Scientist: The target is 1,4-dihydroxy-6-naphthoate synthase from Paenibacillus, possibly just one domain of it. Its site mixes acidic and basic side chains with aromatic rings and loop backbone. How does an antibody satisfy all those polar groups while fitting closely enough to displace water?

The target sequence is: MLLDEIDLFCKMFIDTDAGYEEVAQYVSESIDGKRGRWVISSPCCAIYLRGNDEFDESKRLEHPCGFLFSRYYLDIEPNEGIDSYFYIACISKLLVDLRDSGCRAVAACDFEQMLT

The starting Fv, with heavy chain (HC) and light chain (LC) each numbered sequentially, is: VH: EVKLHQSGAELVNPGASVKISCKAPGYKSTVLILEWVKQRPGHGLEWIGEIDVGEGEINYNEKFKDKATFTADTSSNTAYMQLSSLTSDDSAVYYCAKSPQYYWGQGTTVTVSS VL: DIELTQSPSSMYASLGERVTITCKASQDINEVLNWFQQKPGKSPKTLIYHTDYLKDGVPSRFSGSGSGQDYSLIISSLEFEDMGIYYCLQDYADPATFGGGTKLELK

Computed backbone of the complex, before any changes:
């Protein structure tokens, strides 16, 4: 597969009872990122942590689509010029680190099969 | 390649309003936060505020709260800044830029005639 | 508001010289500090964002460093094309604020 031909944008749903500030900290620590007003940024990507307007406490654990009702989501864009394999490795690490912090995390993107 | 394209120069009368556009067609609206910046001739740069094009959230510099009004059109990835009650102090070049990497537009010159 | 104090306000330097421009914030800005270069009649050009992330396409002679309140832009070996005005910007806290600029001229 030619990675230069796929969309590297990634939406990642995050369900947790932790607050916004705590989740932002988990994300920034995972990517060795710096936290600005709207964005967490690293050499590989910019990450926008958002509250999910579709959050639903009664539905968030349902299978297979409960993740759509998670408390938060990330919109993740690659930085210009980043190596695609390095970027995907960053997203994979983020996914693992969020899960290790106790979050239920699900990536929705064109390269889901390359994530661990 | 040009990522941000701003509307053309404006010559306007004192007391009028002007609306400047900034188009960013190469970005998903959900990651499109645009900064507005003012530069008077011979002066430095001054932050006016920002808009999240996708969510519609706006953050104004208090200094410009009564001068500038931001809107956006998510379907065209275009942000707008309206400047009201123009005076000679509003004559400047106005820039938009996409944060956090800061891809800059070409600037829009506004001249308020005396 | 967070004040950014750039030093020097202007300077002369020779080709090949190492140039350092500083930006001091009135409070901790957590490395959320950007550097721009502006030439007469042109839009600002981003050199570095978030203290030390080099923008794609910017020559490797440019680098940034700093933490807390103290930040620097470094040009390891000055080229003729590096003349212009340099600005820092913090976008860590509301409102975002620019430094006053540093004019760099060839000696």
């Amino acid at each position: 597969m030619l990675l230069d031909e796929i969309d590297l944008f990634c939406k990642m749903f995050i369900d947790t009872d932790a607050g916004y500030e705590e989740v932002a900290q988990y994300v920034s620590e995972s990517i060795d990122g710096k936290r600005g007003r709207w964005v967490i940024s690293s050499p590989c990507c910019a990450i926008y942590l958002r509250g999910n307007d579709e959050f639903d406490e009664s539905k968030r654990l349902e299978h297979p689509c409960g993740f759509l009702f998670s408390r938060y989501y990330l919109d993740i864009e690659p930085n210009e010029g980043i190596d695609s394999y390095f970027y995907i490795a960053c997203i994979s690490k983020l996914l693992v680190d969020l899960r290790d912090s106790g979050c239920r995390a699900v990536a929705a993107c064109d390269f889901e099969q390359m994530l661990t | 390649e040009v990522k941000l394209h701003q509307s053309g120069a404006e010559l306007v009368n004192p007391g009028a309003s002007v609306k400047i556009s900034c188009k960013a067609p190469g970005y998903k609206s959900t990651v499109l936060i645009l900064e507005w910046v003012k530069q008077r001739p011979g002066h430095g740069l001054e932050w006016i505020g920002e808009i999240d094009v996708g969510e519609g959230e706006i953050n104004y510099n208090e200094k410009f709260k009564d001068k500038a009004t931001f809107t956006a059109d998510t379907s065209s990835n275009t942000a707008y800044m309206q400047l009201s009650s123009l005076t000679s102090d509003d004559s400047a070049v106005y820039y938009c830029a996409k944060s956090p990497q800061y891809y800059w537009g070409q600037g829009t010159t506004v001249t308020v005639s005396s | 508001d967070i004040e950014l104090t750039q030093s020097p306000s202007s300077m002369y330097a020779s080709l090949g010289e190492r140039v350092t421009i500083t930006c001091k914030a009135s409070q901790d800005i957590n490395e959320v500090l950007n550097w721009f270069q502006q030439k007469p009649g042109k839009s600002p050009k981003t050199l570095i964002y978030h203290t030390d992330y080099l923008k794609d396409g910017v020559p490797s002679r440019f680098s940034g460093s700093g933490s807390g309140q103290d930040y620097s832009l470094i040009i390891s070996s000055l080229e003729f094309e590096d003349m212009g005005i340099y600005y820092c910007l913090q976008d860590y806290a509301d409102p975002a604020t620019f430094g006053g600029g540093t004019k760099l001229e060839l000696k």

Colleague: However believable they look, the structures and binding effects here are computed, not measured. I'll mark antibody residues HC or LC; unmarked ones belong to the target. Initially, HC loops cover Phe9, Trp38 and Tyr48, while LC loops face Lys34 through Arg37 and Ser41 through Pro43.

Scientist: What does the first step, HC P100G with LC D56S, do?

Colleague: It is predicted to bind worse. HC Pro100 in CDR-H3 rests against Val39 and Ala46, whereas glycine only grazes Val39. LC Ser56 removes a negative charge beside Glu80, but the lost packing and a more flexible loop may outweigh that. We keep the starting design.

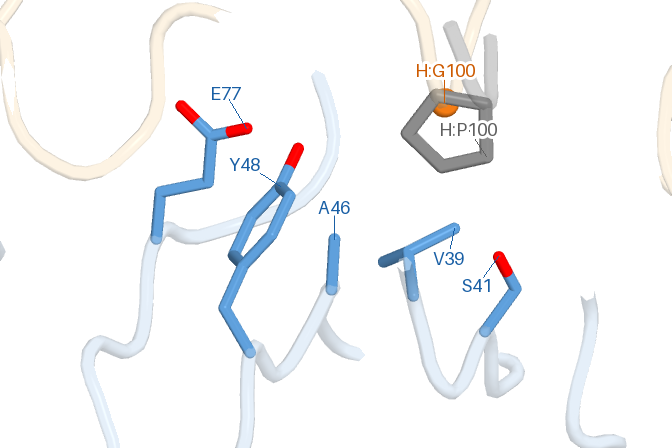
HC P100G near Val39, Ala46 and Tyr48, with the old side chain gray, the new one orange and target residues blue. The close-ups each come from a single predicted structure, whose polar contacts are dashed; the text goes by what most predictions agree on, which may be fewer bonds.

Scientist: And HC Y27H/E35D/E55D?

Colleague: This too is predicted to bind worse. HC positions 27 and 35 stay peripheral. HC Asp55 gains a salt bridge to Arg50, but CDR-H1 loses both the HC Lys28 bridge to Asp7 and the HC Thr30 backbone hydrogen bond to Arg50, probably a poor trade.

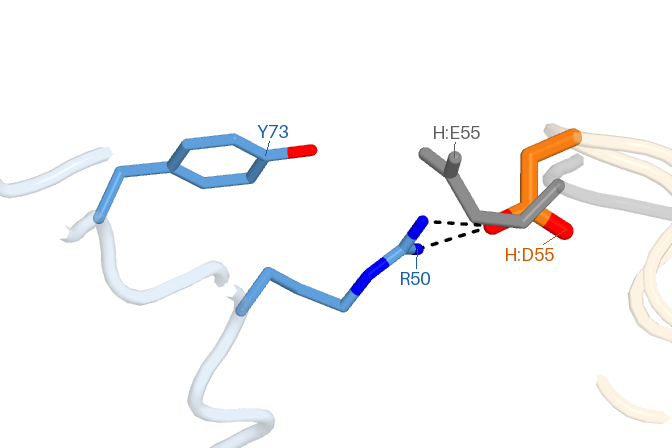
HC E55D beside target Arg50 and Tyr73.

Scientist: What about HC E50R with LC Y53L/Y92W?

Colleague: That is predicted to bind better and becomes the best design so far. LC Trp92 in CDR-L3 lies against Arg37 and makes a backbone hydrogen bond with it, where tyrosine hardly reached. A broad indole suits arginine's flat, charged end. LC Leu53 preserves the packing but drops a hydrogen bond to Ser41. HC Arg50 still touches Trp38, yet replaces a salt bridge to Arg37 with like charges. The tryptophan plausibly drives the gain, though it isn't isolated.

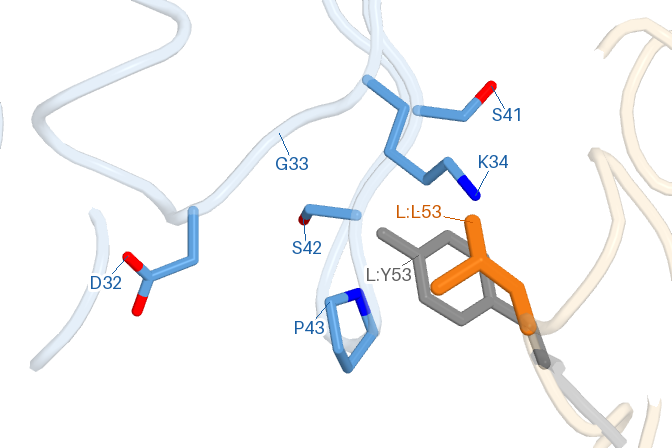
LC Y53L among target Lys34, Ser41, Ser42 and Pro43.

Scientist: Next is HC K28T/G54Y with LC P95K.

Colleague: The result is predicted to bind far worse. HC Lys28 pairs with Asp7 and lies along Phe9, and the shorter, neutral threonine gives up both. The other mutated positions make no lasting target contact, though replacing glycine and proline could reshape their loops.

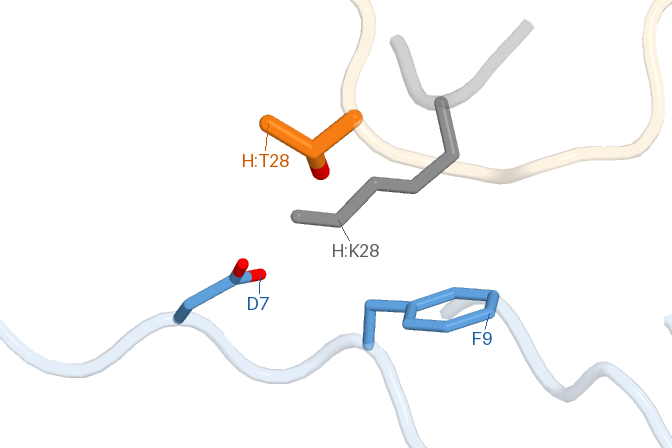
HC K28T beside target Asp7 and Phe9.

Scientist: How does HC V31H/R50L with LC D56N fare?

Colleague: It is predicted to bind much worse. HC His31 hydrogen-bonds to Asp75 but loses valine's contact with Glu77, and HC Thr30 loses its backbone bond to Arg50. HC Leu50 removes the like-charge pairing, and LC Asn56 bonds to the Glu80 backbone. Those look helpful, so a disturbed CDR-H1 is my tentative explanation.

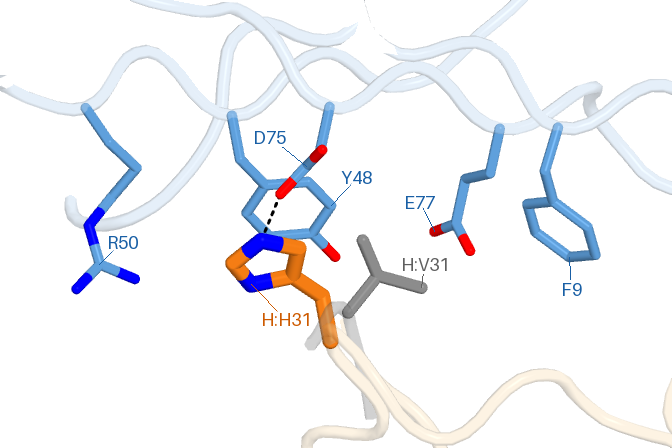
HC V31H near target Tyr48, Asp75 and Glu77.

Scientist: And LC L53Y/D56N?

Colleague: This pair is predicted to bind better, and we carry both forward. The restored LC Tyr53 in CDR-L2 covers the same residues as leucine and adds hydrogen bonds to the backbone of Asp32 and Lys34. LC Asn56 bonds to the Glu80 backbone and touches Gly81 and Ile82, without aspartate's charge. Either or both could be responsible.

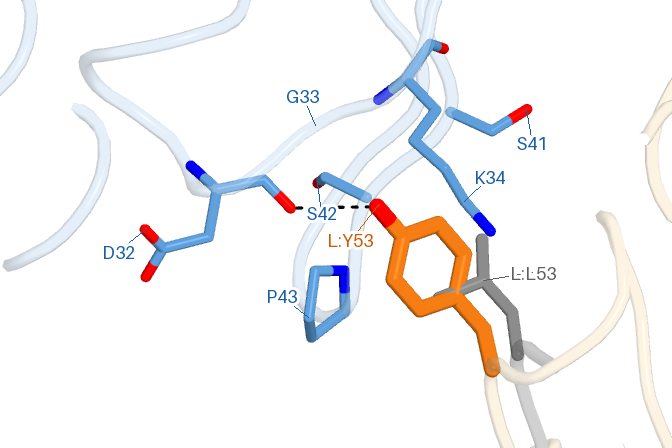
LC L53Y near target Asp32, Lys34 and Ser41 through Pro43.

Scientist: What happens with HC I33F/S99A and LC N56D?

Colleague: The design is predicted to bind far worse than the best design so far. HC Phe33 adds contact with Tyr48, and HC Ala99 with Trp38, but HC Val31 leaves Phe9 and Glu77, perhaps displaced by the larger ring. LC Asp56 also trades the backbone bond for like charge near Glu80.

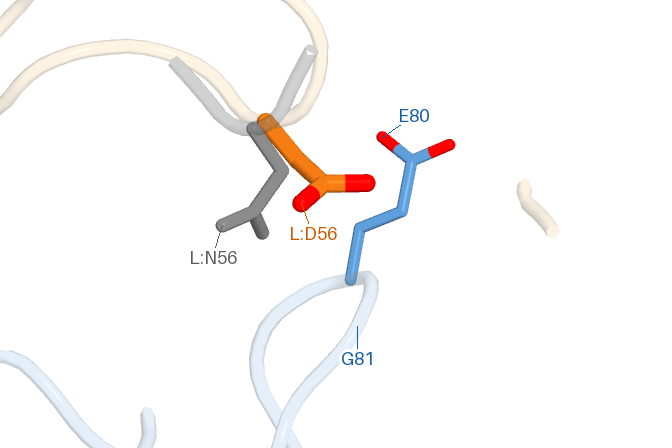
LC N56D beside target Glu80 and Gly81, with the old binder superimposed on the new pose.

Scientist: Then HC K28D/V31P/Q101D?

Colleague: Again it is predicted to bind far worse. HC Asp28 faces Asp7 with the same charge, and HC Pro31 abandons valine's packing on Phe9, Tyr48 and Glu77. HC position 101 swaps its hydrogen bond from Asn79 to the Glu80 backbone. Damage to CDR-H1 seems the likeliest cause.

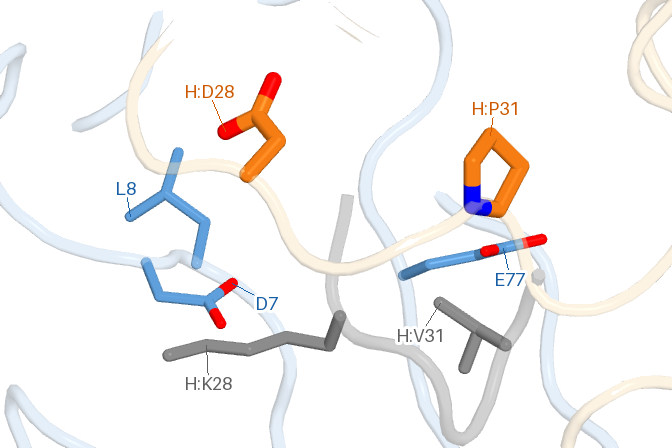
HC V31P/K28D near target Asp7, Leu8 and Glu77, with the old binder overlaid on the new pose.

Scientist: What of HC K28T with LC Y49F/N56D?

Colleague: That is predicted to bind worse. HC Thr28 touches Phe9 but cannot form the Asp7 salt bridge. Framework residue LC Tyr49 hydrogen-bonds to Asn79 and the Ser42 backbone, and phenylalanine, lacking the hydroxyl, loses both. LC Asp56 drops its Glu80 bond too, so each mutation may contribute.

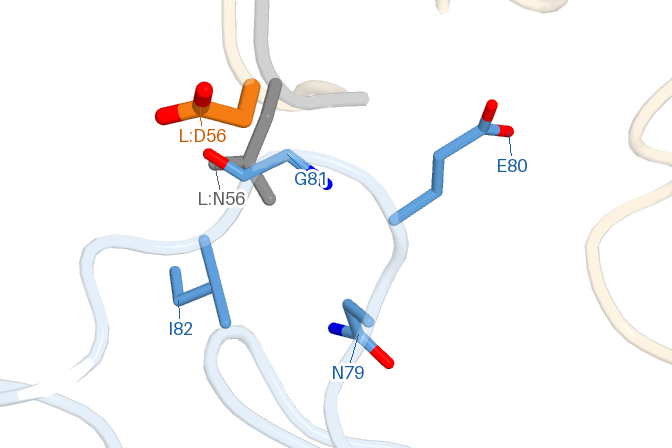
LC N56D beside target Asn79 through Ile82.

Scientist: And LC E31D/V32A/W92L?

Colleague: With these smaller side chains, it is predicted to bind much worse. LC Asp31 falls short of glutamate's salt bridge to Lys34, and LC Ala32 loses a faint contact with Gly36. LC Leu92 keeps the backbone bond to Arg37 but not the packing. Reach and surface area appear to matter along this loop.

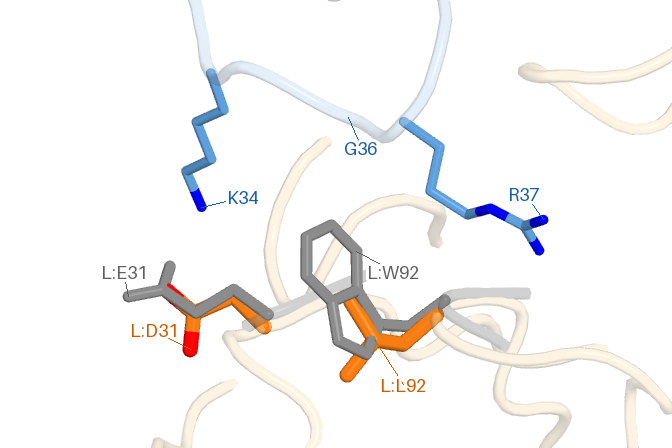
LC W92L/E31D near target Lys34, Gly36 and Arg37.

Scientist: How about HC R50K/Y103F with LC Y49M?

Colleague: The combination is predicted to bind far worse. HC Lys50 still meets Trp38, but HC Phe103 loses tyrosine's hydrogen bond to the Glu80 backbone. LC Met49 gives up Ser41, Ser42 and Asn79 altogether. These tyrosines probably suit the site because they offer both a ring and a hydroxyl.

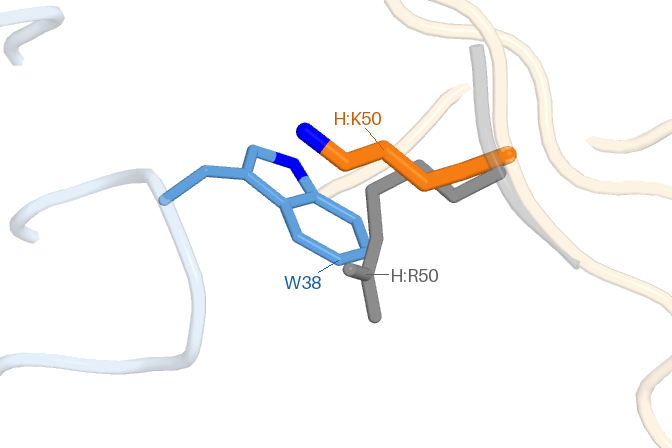
HC R50K beside target Trp38, with the old binder superimposed on the new pose.

Scientist: What does LC N56V/A93T do?

Colleague: It is predicted to bind about equally well, so we keep the best design so far. LC Val56 retains contact with Gly81 and Ile82 without the Glu80 hydrogen bond, suggesting that bond is dispensable. LC position 93 only brushes Arg37 either way.

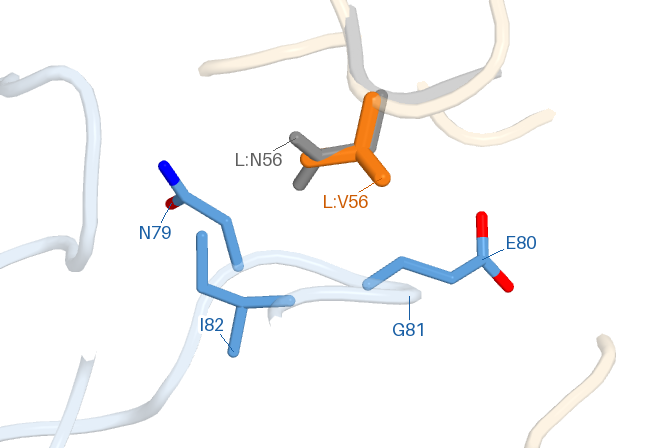
LC N56V beside target Glu80, Gly81 and Ile82.

Scientist: And HC V31I/S99R with LC N30D?

Colleague: This one is predicted to bind worse. HC Ile31 adds contact with Asp75, HC Arg99 reaches Trp38, and LC Asp30 loses a marginal contact with Arg35. Meanwhile HC Thr30 loses its bond to Asp75 and LC Trp92 lets go of Arg37, losses that may outweigh the new packing.

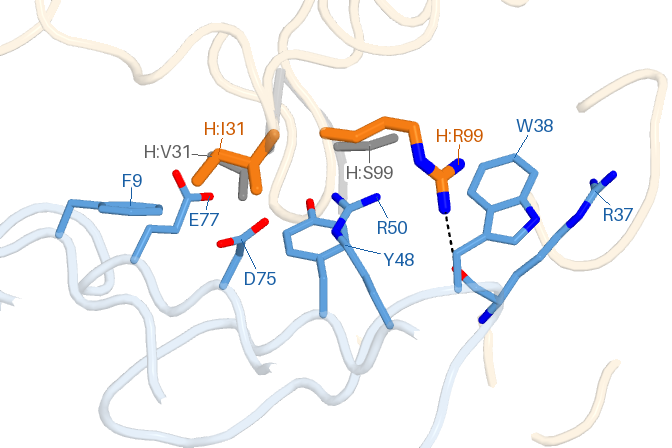
HC V31I/S99R near target Phe9, Arg37, Trp38, Tyr48 and Asp75.

Scientist: What comes of HC V31L with LC D91S/D94Y?

Colleague: It is predicted to bind worse. Both CDR-L3 aspartates form salt bridges with Arg37, and both bridges disappear. LC Tyr94 instead lies against Arg37 and hydrogen-bonds to Trp38, apparently too little compensation. HC Leu31, like isoleucine, reaches Asp75 while HC Thr30 loses its bond there.

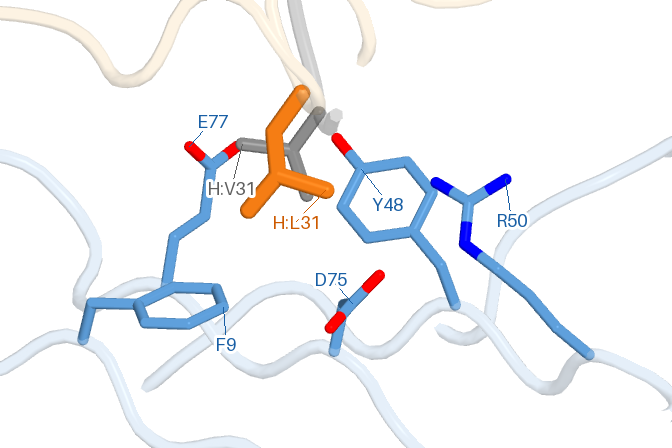
HC V31L among target Phe9, Tyr48, Asp75 and Glu77.

Scientist: Now HC K28M/V31F with LC W92H?

Colleague: That design is predicted to bind far worse. HC Met28 holds neither Asp7 nor Phe9, HC Phe31 loses Glu77, and HC Thr30 loses its bonds to Arg50 and Asp75. LC His92 scarcely meets Arg37. Two separate patches suffer, so the blame can't be assigned.

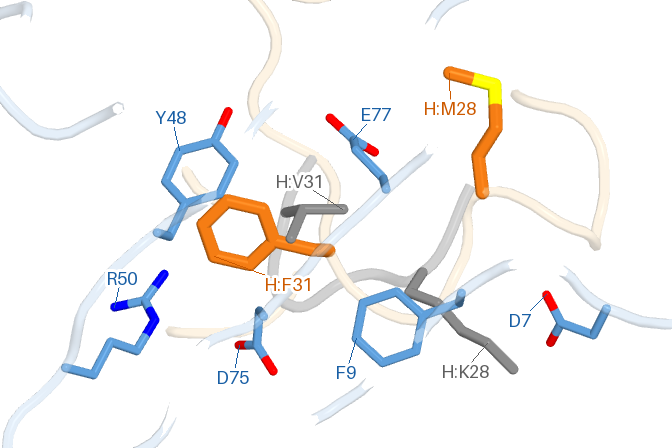
HC V31F/K28M near target Asp7, Phe9, Tyr48 and Glu77.

Scientist: And HC R50E with LC Y53N?

Colleague: It is predicted to bind much worse. HC Glu50 regains its salt bridge to Arg37 and hydrogen bond to Trp38. But LC Asn53 loses tyrosine's backbone bonds and nearly all its packing, and LC Tyr49 comes away from Ser41 and Ser42. I infer that LC position 53 needs bulk, which leucine also supplied.

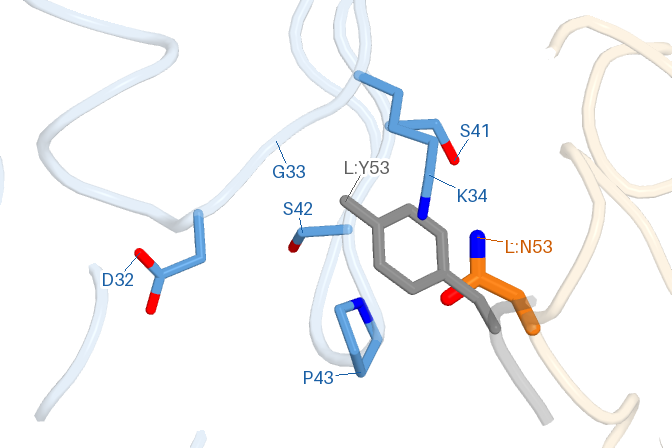
LC Y53N near target Asp32, Lys34, Ser42 and Pro43.

Scientist: What about LC D52Y/Y53Q/D94Q?

Colleague: These mutations give a design predicted to bind far worse. LC Tyr52 forfeits the salt bridge to Lys34, LC Gln94 forfeits the one to Arg37, and LC Gln53 touches only Ser42. LC His50 also loses its bonds to Lys34 and Arg35, suggesting a general loosening from this basic loop.

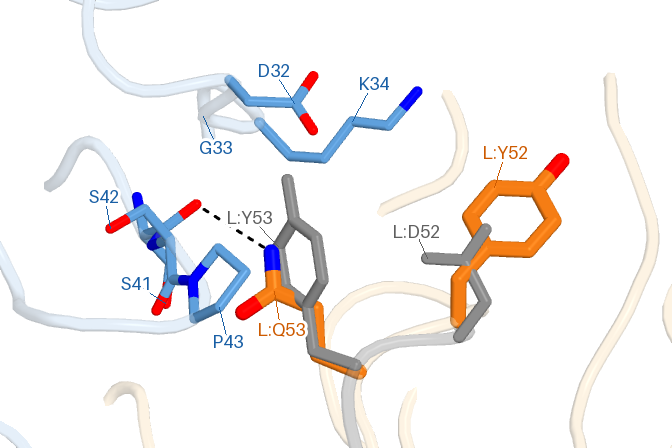
LC Y53Q/D52Y near target Lys34, Ser41, Ser42 and Pro43.

Scientist: Which design is best overall?

Colleague: The one from step six, carrying HC E50R and LC D56N/Y92W, with LC Tyr53 restored. It is predicted to bind far better than the start, with a confidently modelled interface.

Its sequence is: VH: EVKLHQSGAELVNPGASVKISCKAPGYKSTVLILEWVKQRPGHGLEWIGRIDVGEGEINYNEKFKDKATFTADTSSNTAYMQLSSLTSDDSAVYYCAKSPQYYWGQGTTVTVSS VL: DIELTQSPSSMYASLGERVTITCKASQDINEVLNWFQQKPGKSPKTLIYHTDYLKNGVPSRFSGSGSGQDYSLIISSLEFEDMGIYYCLQDWADPATFGGGTKLELK

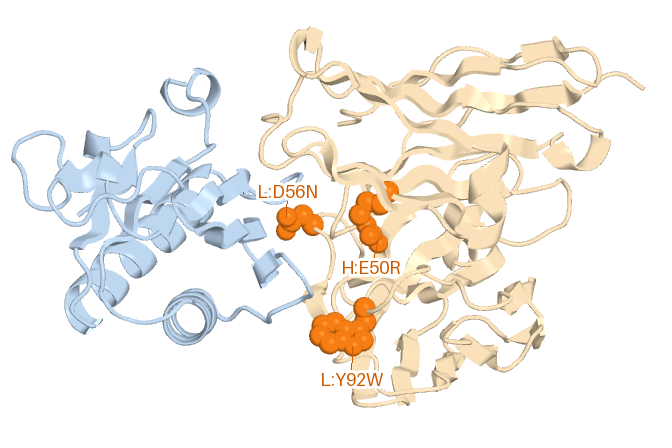
The final complex, with the target pale blue, the binder pale orange and side chains differing from the start as orange spheres.

Scientist: So what does this target want from a binder?

Colleague: Mutations came in groups, so individual preferences are inferences. Along the basic loop, the predictions favor acids at LC 31 and 52 for Lys34, acids at LC 91 and 94 for Arg37, and tryptophan at LC 92 to cover that arginine. They favor tyrosines at LC 49, LC 53 and HC 103, which pack while hydrogen-bonding to target backbone, and a neutral asparagine or valine at LC 56.

On the heavy chain, they favor lysine at HC 28 for Asp7, threonine at HC 30 for Arg50 and Asp75, compact valine at HC 31 and proline at HC 100. HC Lys98 bridges to Glu77 but is never varied, and the value of HC Arg50 remains unresolved. The predictions argue against acids facing Asp7 or Glu80, shrinking or stripping the contacting aromatics, and enlarging CDR-H1 side chains at the expense of neighboring hydrogen bonds.